Review of a minibinder against a bacterial DUF3253 domain-containing protein

A loop arginine, the second of an adjacent pair, stood out at the binding site of this bacterial DUF3253 domain-containing protein. The rest of the site mixed further arginines and lysines with loop glycines and a few hydrophobic side chains.

Target sequence: MRLMKQDNDEIEKEEDPVILYIMNAVERGASVHPRDIAIEIADDRAKENSPKDAWRKYLIAVKQQAKNLARQGRISILRRGVPIDPNKMKGLVKLSLPVEGAPTGRRENDDEEA

The starting design was a helical minibinder of 73 residues: DEEEEELAEDEEDLEQYGGVSDELRDYYYSLVDYLDFLYQQYRQNPRARRWLRRQIRRTFREIRRVLRRARQQ

The two are predicted to dock like this:
Amino acid sequence: MRLMKQDNDEIEKEEDPVILYIMNAVERGASVHPRDIAIEIADDRAKENSPKDAWRKYLIAVKQQAKNLARQGRISILRRGVPIDPNKMKGLVKLSLPVEGAPTGRRENDDEEA
Amino acid sequence: DEEEEELAEDEEDLEQYGGVSDELRDYYYSLVDYLDFLYQQYRQNPRARRWLRRQIRRTFREIRRVLRRARQQ
Repeated sequence: MRLMKQDNDEIEKEEDPVILYIMNAVERGASVHPRDIAIEIADDRAKENSPKDAWRKYLIAVKQQAKNLARQGRISILRRGVPIDPNKMKGLVKLSLPVEGAPTGRRENDDEEA
Repeated sequence: DEEEEELAEDEEDLEQYGGVSDELRDYYYSLVDYLDFLYQQYRQNPRARRWLRRQIRRTFREIRRVLRRARQQ
């Protein structure tokens, strides 16, 4: 049921909250836009005076953490429905639960020989 | 491809542009979802390949039109 890692980490909450939002979002459906995640974060933190474009700073953070998570194999980054190398992330992408065979860019130095 | 790279740049601009209305933003995302659907169909249905490629290009063109409209606001 819990989608987070909930060992003793629950008592410290060291993990970047952005990662939490990403993991919850990918677990809800087949794939999700980073912008939607950024909007969720901004909406949760919004106050009456918050700027309407506050999500933009969260979008940068979401994209950065998505690359890290994909390198760890915890999510996949999809372009046009196809998993792509997180180190070559370009254009509009979606994030999903890990897809078997997706590039992670984590292997030493052999991922993209050409 | 040159065409694919150009669209990728346009898409990144659209994704980060914060001056759009909620309605235009929702439309933009619906176009992206439709594009994903078309690509999936292209992989699975070689008999409709020519028609699907045409629809993919039309959808990319519409995304660029949305970007232009968003910049005017």

All structures and binding effects came from a computer model, and none was measured.

At the start, glutamates on binder helix 1 faced target Arg79, Arg80, Lys63 and the loop from Lys90 to Leu92. Helix 2 lay against target His33, Arg35, Arg80, Leu92 and Lys94, while helix 3 reached only Arg80. Each step made one or more swaps in the template, meaning the best binder so far, and swaps were carried forward only where stated.

1. Asp22 to Glu lengthened an acid on helix 2 that had no lasting contact with the target. Predicted binding was essentially unchanged. Glu22 reached target Arg35 to form a salt bridge, and binder Arg25 and Tyr29 settled against target Trp55 and Leu92, respectively, but these additions brought no clear benefit.

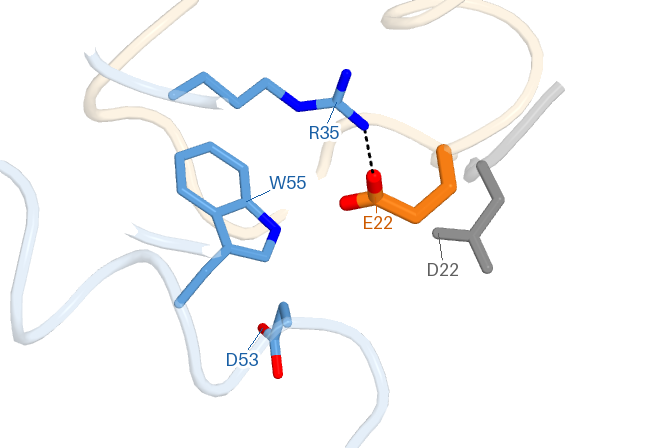
Asp22 to Glu near target Arg35, Asp53 and Trp55, with the old binder overlaid on the new pose, the old side chain gray, the new one orange and target residues blue. Dashes in these pictures mark polar contacts in a single prediction; some don't hold up in repeat predictions, and the text doesn't count them.

2. Gln40 to Ile put a branched hydrophobic residue at a helix 2 position with no steady partner. The swap was predicted to be tolerated, with no clear gain. Ile40 rested on target Gly81, but other contacts shifted, and losses such as the salt bridge from binder Asp36 to target Lys94 may have offset the new packing.

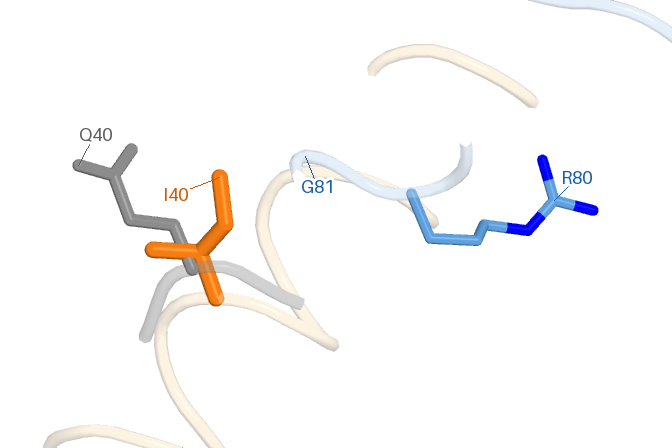
Gln40 to Ile, shown with target Arg80 and Gly81.

3. Leu35 to Val shortened a helix 2 side chain that lay against target Arg80. By the model, the variant was about as likely to bind as the template. Val35 only grazed the arginine, suggesting that the full reach of leucine was not required.

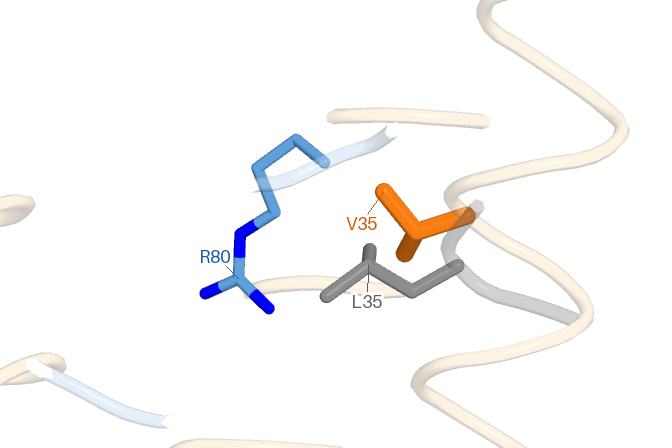
Leu35 to Val beside target Arg80.

4. Glu4 to Tyr replaced a helix 1 acid that formed salt bridges with target Arg79 and Arg80. This was predicted to impair binding. The model could not place the variant reliably, so its contacts were unknown. A neutral aromatic ring was probably a poor substitute for a carboxylate beside the paired arginines.

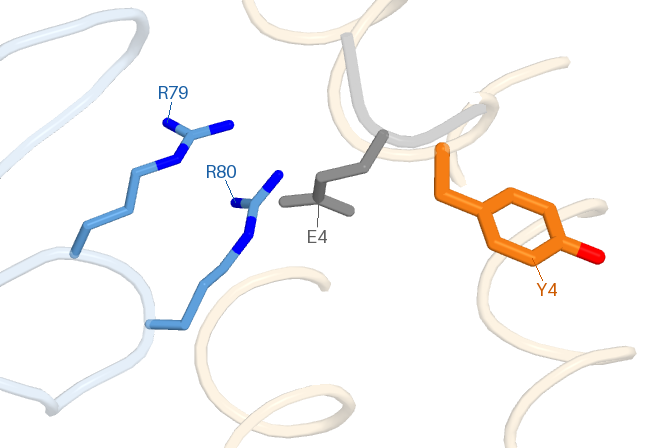
Glu4 to Tyr, with target Arg79 and Arg80.

5. Glu4 to Asp, Glu11 to Leu and Asp33 to Tyr were made together. Both helix 1 glutamates had paired with target Arg79 and Arg80, and Glu11 also touched target Leu92 and hydrogen-bonded to its backbone. Asp33, on helix 2, had a hydrogen bond to target His33 and a salt bridge to Lys94. Predicted binding was reduced, and no dependable pose emerged. Lost negative charge was a plausible cause, though no single swap could be blamed.

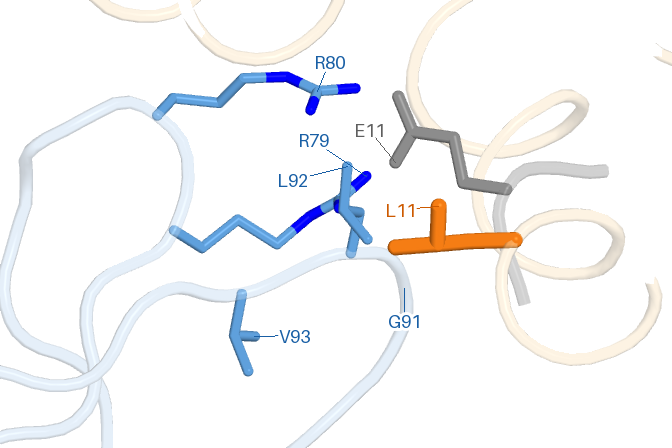
Glu11 to Leu near target Arg79, Arg80 and Leu92, with the variant overlaid on the earlier design's pose.

6. Ala8 to Pro altered a helix 1 residue that only brushed target Arg79 and Gly91. The modelled interaction got weaker, and the binder's placement became uncertain. Proline lacks the backbone amide hydrogen that a helix uses, so it may have distorted the stretch carrying binder Glu4 and Glu11.

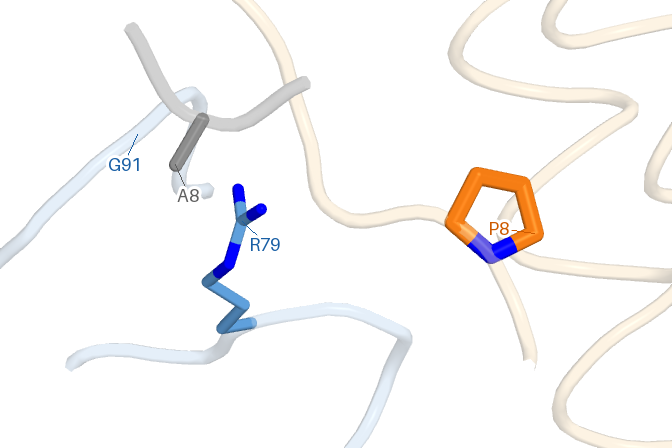
Ala8 to Pro near target Arg79 and Gly91, with the variant superimposed on the earlier pose.

7. Glu11 to Val changed only the helix 1 acid that linked target Arg79, Arg80 and the Leu92 backbone. The swap was predicted to be damaging, and it yielded no trustworthy complex. Valine's side chain can form neither salt bridges nor hydrogen bonds, which likely accounted for the loss.

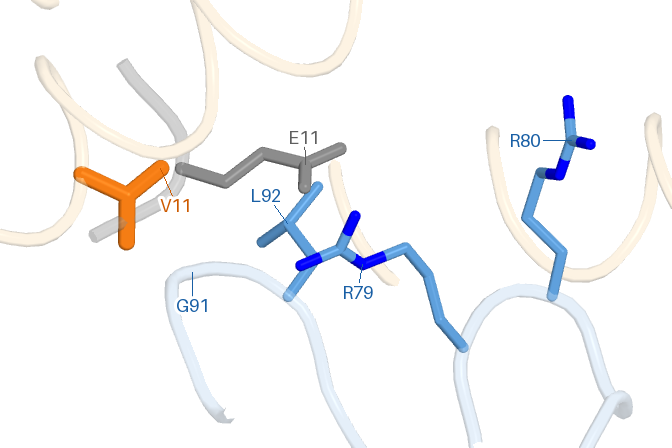
Glu11 to Val, with target Arg79, Arg80, Gly91 and Leu92.

8. Glu11 to Arg reversed the charge at the same position, beside the target's arginine pair and Leu92. The model found this variant less likely to bind and could not settle on its position. Repulsion may have contributed, but the simplest reading of both valine and arginine was that the carboxylate itself mattered.

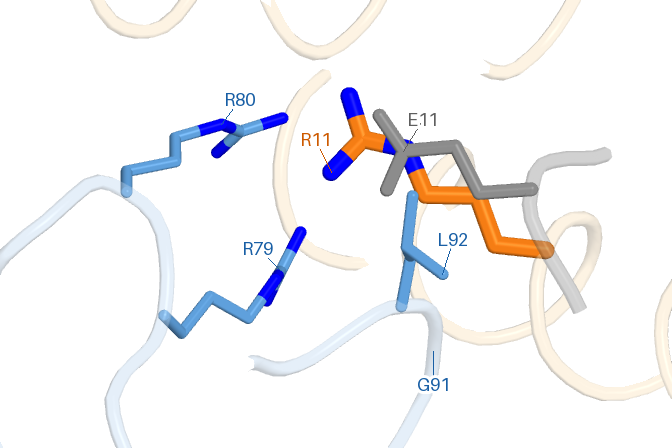
Glu11 to Arg, with target Arg79, Arg80, Gly91 and Leu92.

9. Val32 to Thr introduced a hydroxyl where helix 2 leaned on target Leu92. Predicted binding stayed about the same. Thr32 made only glancing contact with target His33 and Leu92, so this packing seemed to contribute little, or a similar branched shape was enough.

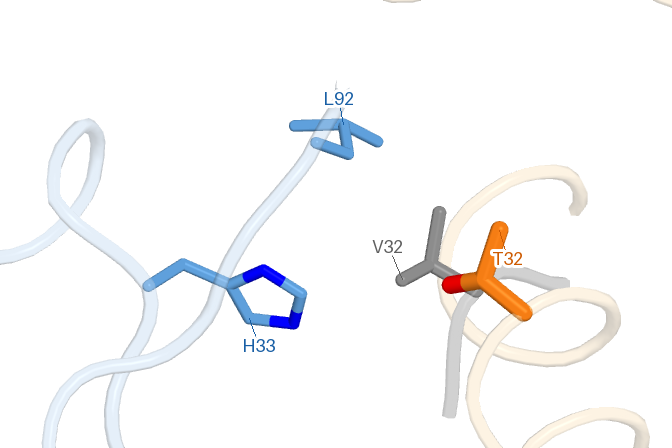
Val32 to Thr alongside target His33 and Leu92.

10. Glu6 to Gln on helix 1 was combined with Asp22 to Glu and Gln40 to Ile on helix 2. None of the old residues had a steady target partner. Predicted binding was improved, and this design became the template. Glu22 again paired with target Arg35, now joined by binder Asp26, while Ile40 covered target Gly81 and Gln6 remained unengaged. Neither helix 2 swap had helped alone, and Gln6 was never tested separately. Small effects may have added up, but the credit could not be assigned.

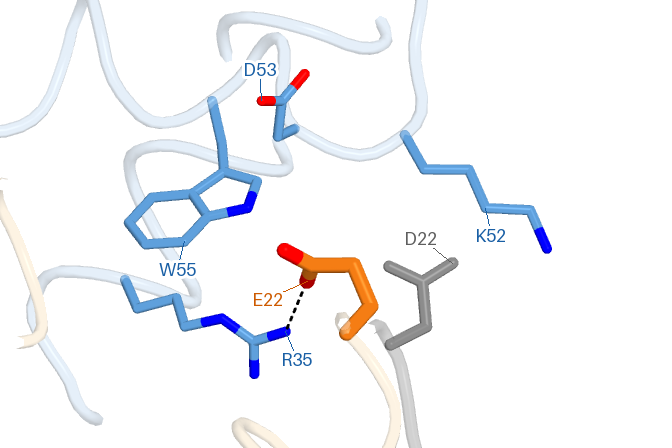
Asp22 to Glu near target Arg35, Lys52, Asp53 and Trp55, with the old binder overlaid on the new pose.

11. Glu4 to Lys put a positive charge in place of the helix 1 acid that bridged target Arg79 and Arg80. The swap was predicted to impair binding, and the resulting pose was unreliable. Together with the tyrosine result, this suggested that the arginine pair needed a negative partner here.

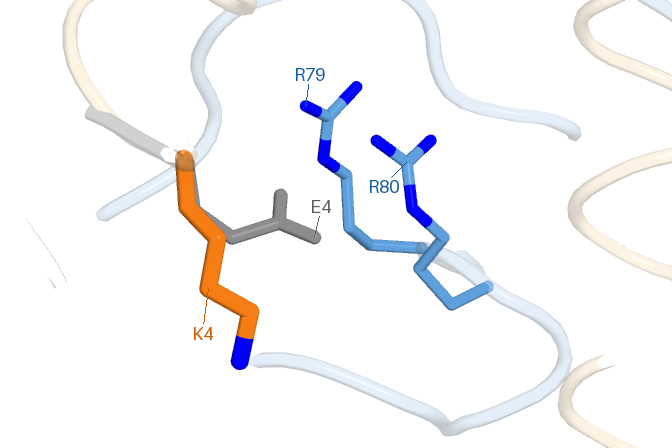
Glu4 to Lys, shown with target Arg79 and Arg80.

12. Phe60 to Ile replaced a helix 3 ring that, in this template, scarcely reached target Arg80. The modelled interaction got stronger, and the swap was carried forward. Ile60 had no steady target contact, but binder Glu9 gained a salt bridge to target Lys90, and binder Glu22 a hydrogen bond to target Trp55. The effect was presumably indirect, perhaps through repacking of the binder's helices.

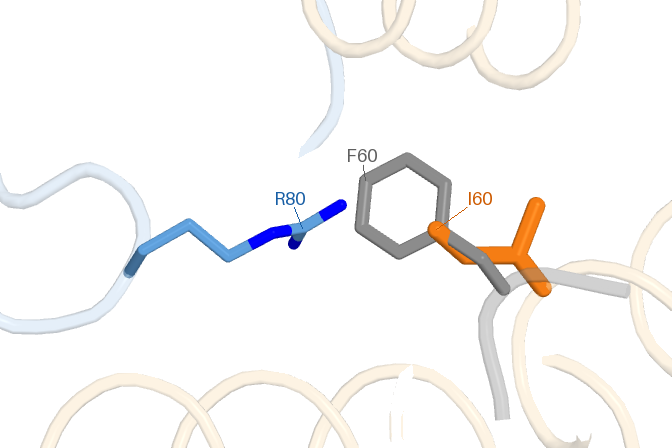
Phe60 to Ile, with target Arg80.

13. Leu35 to Ser placed a small polar residue where helix 2 pressed against target Arg80. Predicted binding was reduced. Ser35 lost touch with the target, and the salt bridges from binder Glu11 to target Arg80 and from binder Glu9 to target Lys90 disappeared. Since valine had been tolerated in an earlier template, the position appeared to need some hydrophobic bulk.

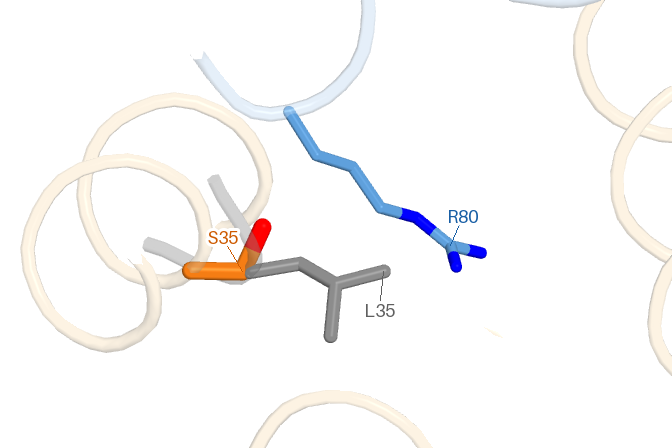
Leu35 to Ser, shown with target Arg80.

14. Glu11 to Tyr, Arg25 to Leu and Asp36 to Glu came in one step. Glu11 had held the target's arginine pair and Leu92 backbone. On helix 2, Arg25 had lain against target Arg35 and Trp55, near Arg56, and Asp36 had bridged target Arg80 and Lys94. The combination was predicted to be severely damaging. Tyr11 kept only packing with target Leu92, Leu25 kept only Trp55, and Glu36 retained the Lys94 salt bridge but not the one to Arg80. Earlier steps made the loss of Glu11 a likely contributor, without clearing the other swaps.

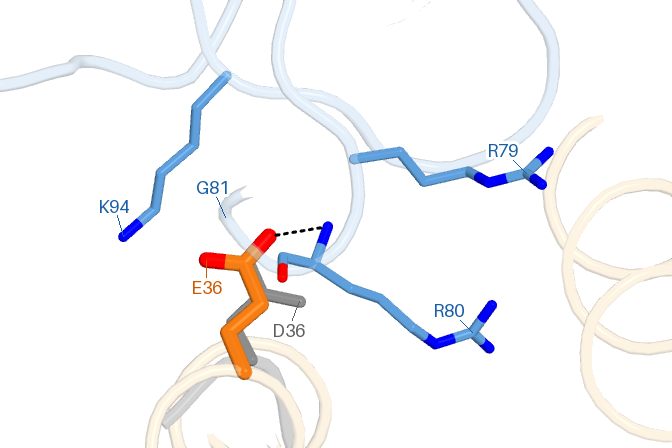
Asp36 to Glu among target Arg79, Arg80, Gly81 and Lys94.

15. Arg25 to Pro changed the helix 2 residue that rested on target Arg35 and Trp55, close to the like charge of Arg56. By the model, the variant was less likely to bind. Pro25 hardly met target Arg35, and binder Glu22 lost its salt bridge to that residue. Lost packing and a strained helix probably outweighed any relief from repulsion.

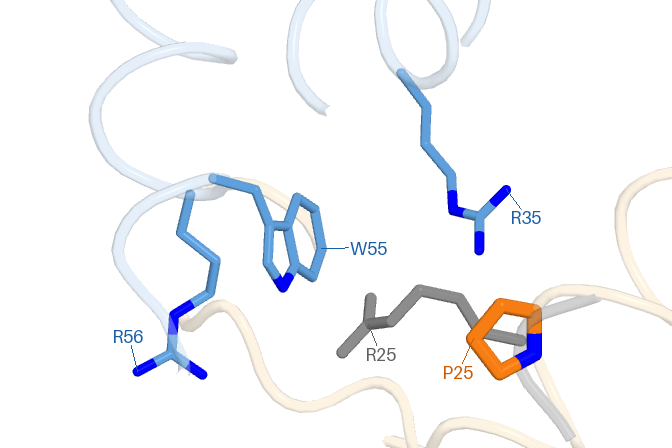
Arg25 to Pro near target Arg35, Trp55 and Arg56.

16. Leu67 to Phe enlarged a helix 3 residue that had no steady contact with the target. It was predicted to improve binding greatly, and the variant became the template. Phe67 also stayed clear of the target, and the contacts did not explain the gain, since binder Asp36 even lost its salt bridge to target Lys94. Better packing within the binder was one possibility.

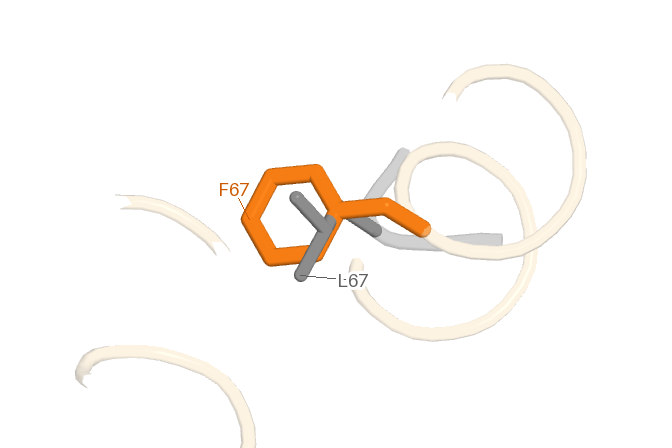
Leu67 to Phe, with no target residue near enough to be drawn.

17. Glu15 to Met exchanged a helix 1 acid for a neutral chain of similar length. The glutamate had paired with target Lys63 and lain against Leu59 and Leu92. The modelled interaction got much weaker. Met15 kept only the contact with target Leu59, suggesting that hydrophobic packing could not stand in for the charge pair.

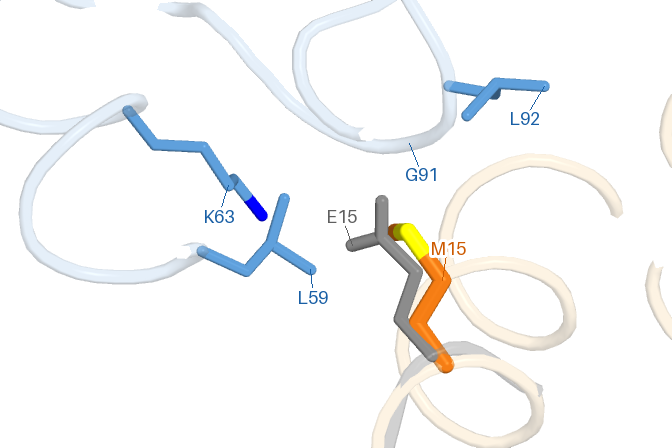
Glu15 to Met, with target Leu59, Lys63, Gly91 and Leu92.

18. Arg43 to Tyr replaced a helix 2 side chain that hydrogen-bonded to the backbone of target Arg80. Predicted binding was sharply reduced. Tyr43 lay against target Val82 and no longer made that bond. The arginine had probably helped pin the loop through a backbone carbonyl, a useful role for a positive residue even on this basic surface.

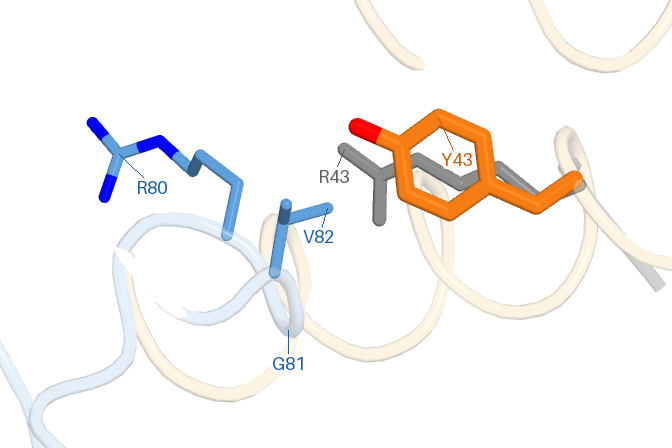
Arg43 to Tyr beside target Arg80, Gly81 and Val82.

19. Ala8 to Asp added an acid to helix 1 where a methyl group had touched target Lys90. The variant was far less likely to bind, by the model. Asp8 contacted target Lys90 and hydrogen-bonded to the Gly91 backbone, but salt bridges from binder Glu4 to target Arg80 and from binder Glu9 to target Lys90 were lost. Aspartate may have crowded the neighboring acids or, like proline, supported the helix less well than alanine.

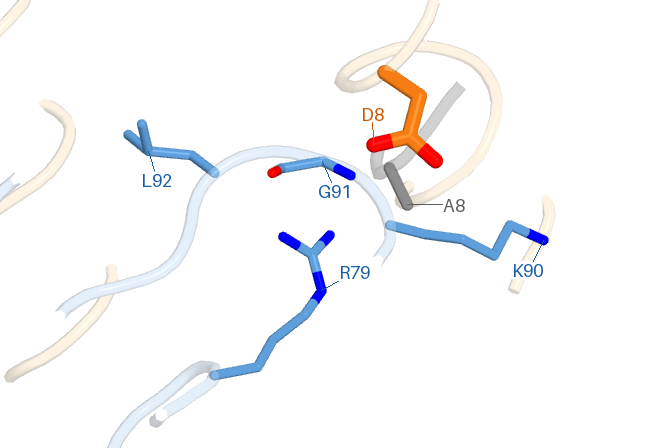
Ala8 to Asp among target Arg79, Lys90, Gly91 and Leu92.

The best design was the template from step 16: DEEEEQLAEDEEDLEQYGGVSEELRDYYYSLVDYLDFLYIQYRQNPRARRWLRRQIRRTIREIRRVFRRARQQ

It carried Glu6 to Gln, Asp22 to Glu, Gln40 to Ile, Phe60 to Ile and Leu67 to Phe. Its predicted binding was greatly improved over the start, and its interface was modelled with confidence.

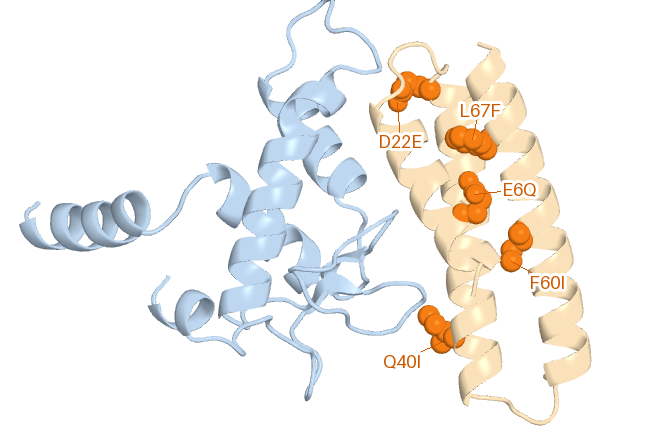
The whole final complex, with the target pale blue, the binder pale orange and side chains that differ from the start as orange spheres.

Overall, the predictions favored precisely placed acids on binder helix 1: Glu4 and Glu11 against target Arg79 and Arg80, and Glu15 against target Lys63, with a small, helix-friendly alanine at binder position 8. On helix 2 they favored hydrophobic bulk at position 35 beside target Arg80, and an arginine at position 43 to hold that residue's backbone. Binder Glu22 and Ile40, facing target Arg35 and Gly81, helped only in a combination that included Gln6, while binder position 32 accepted valine or threonine. Away from the interface, the model preferred Ile60 and Phe67 on helix 3, so the binder's own packing may deserve attention. The predictions argued against neutralizing or reversing the key glutamates, putting proline in the contact helices, and adding an acid at position 8 merely because the target's surface was positive.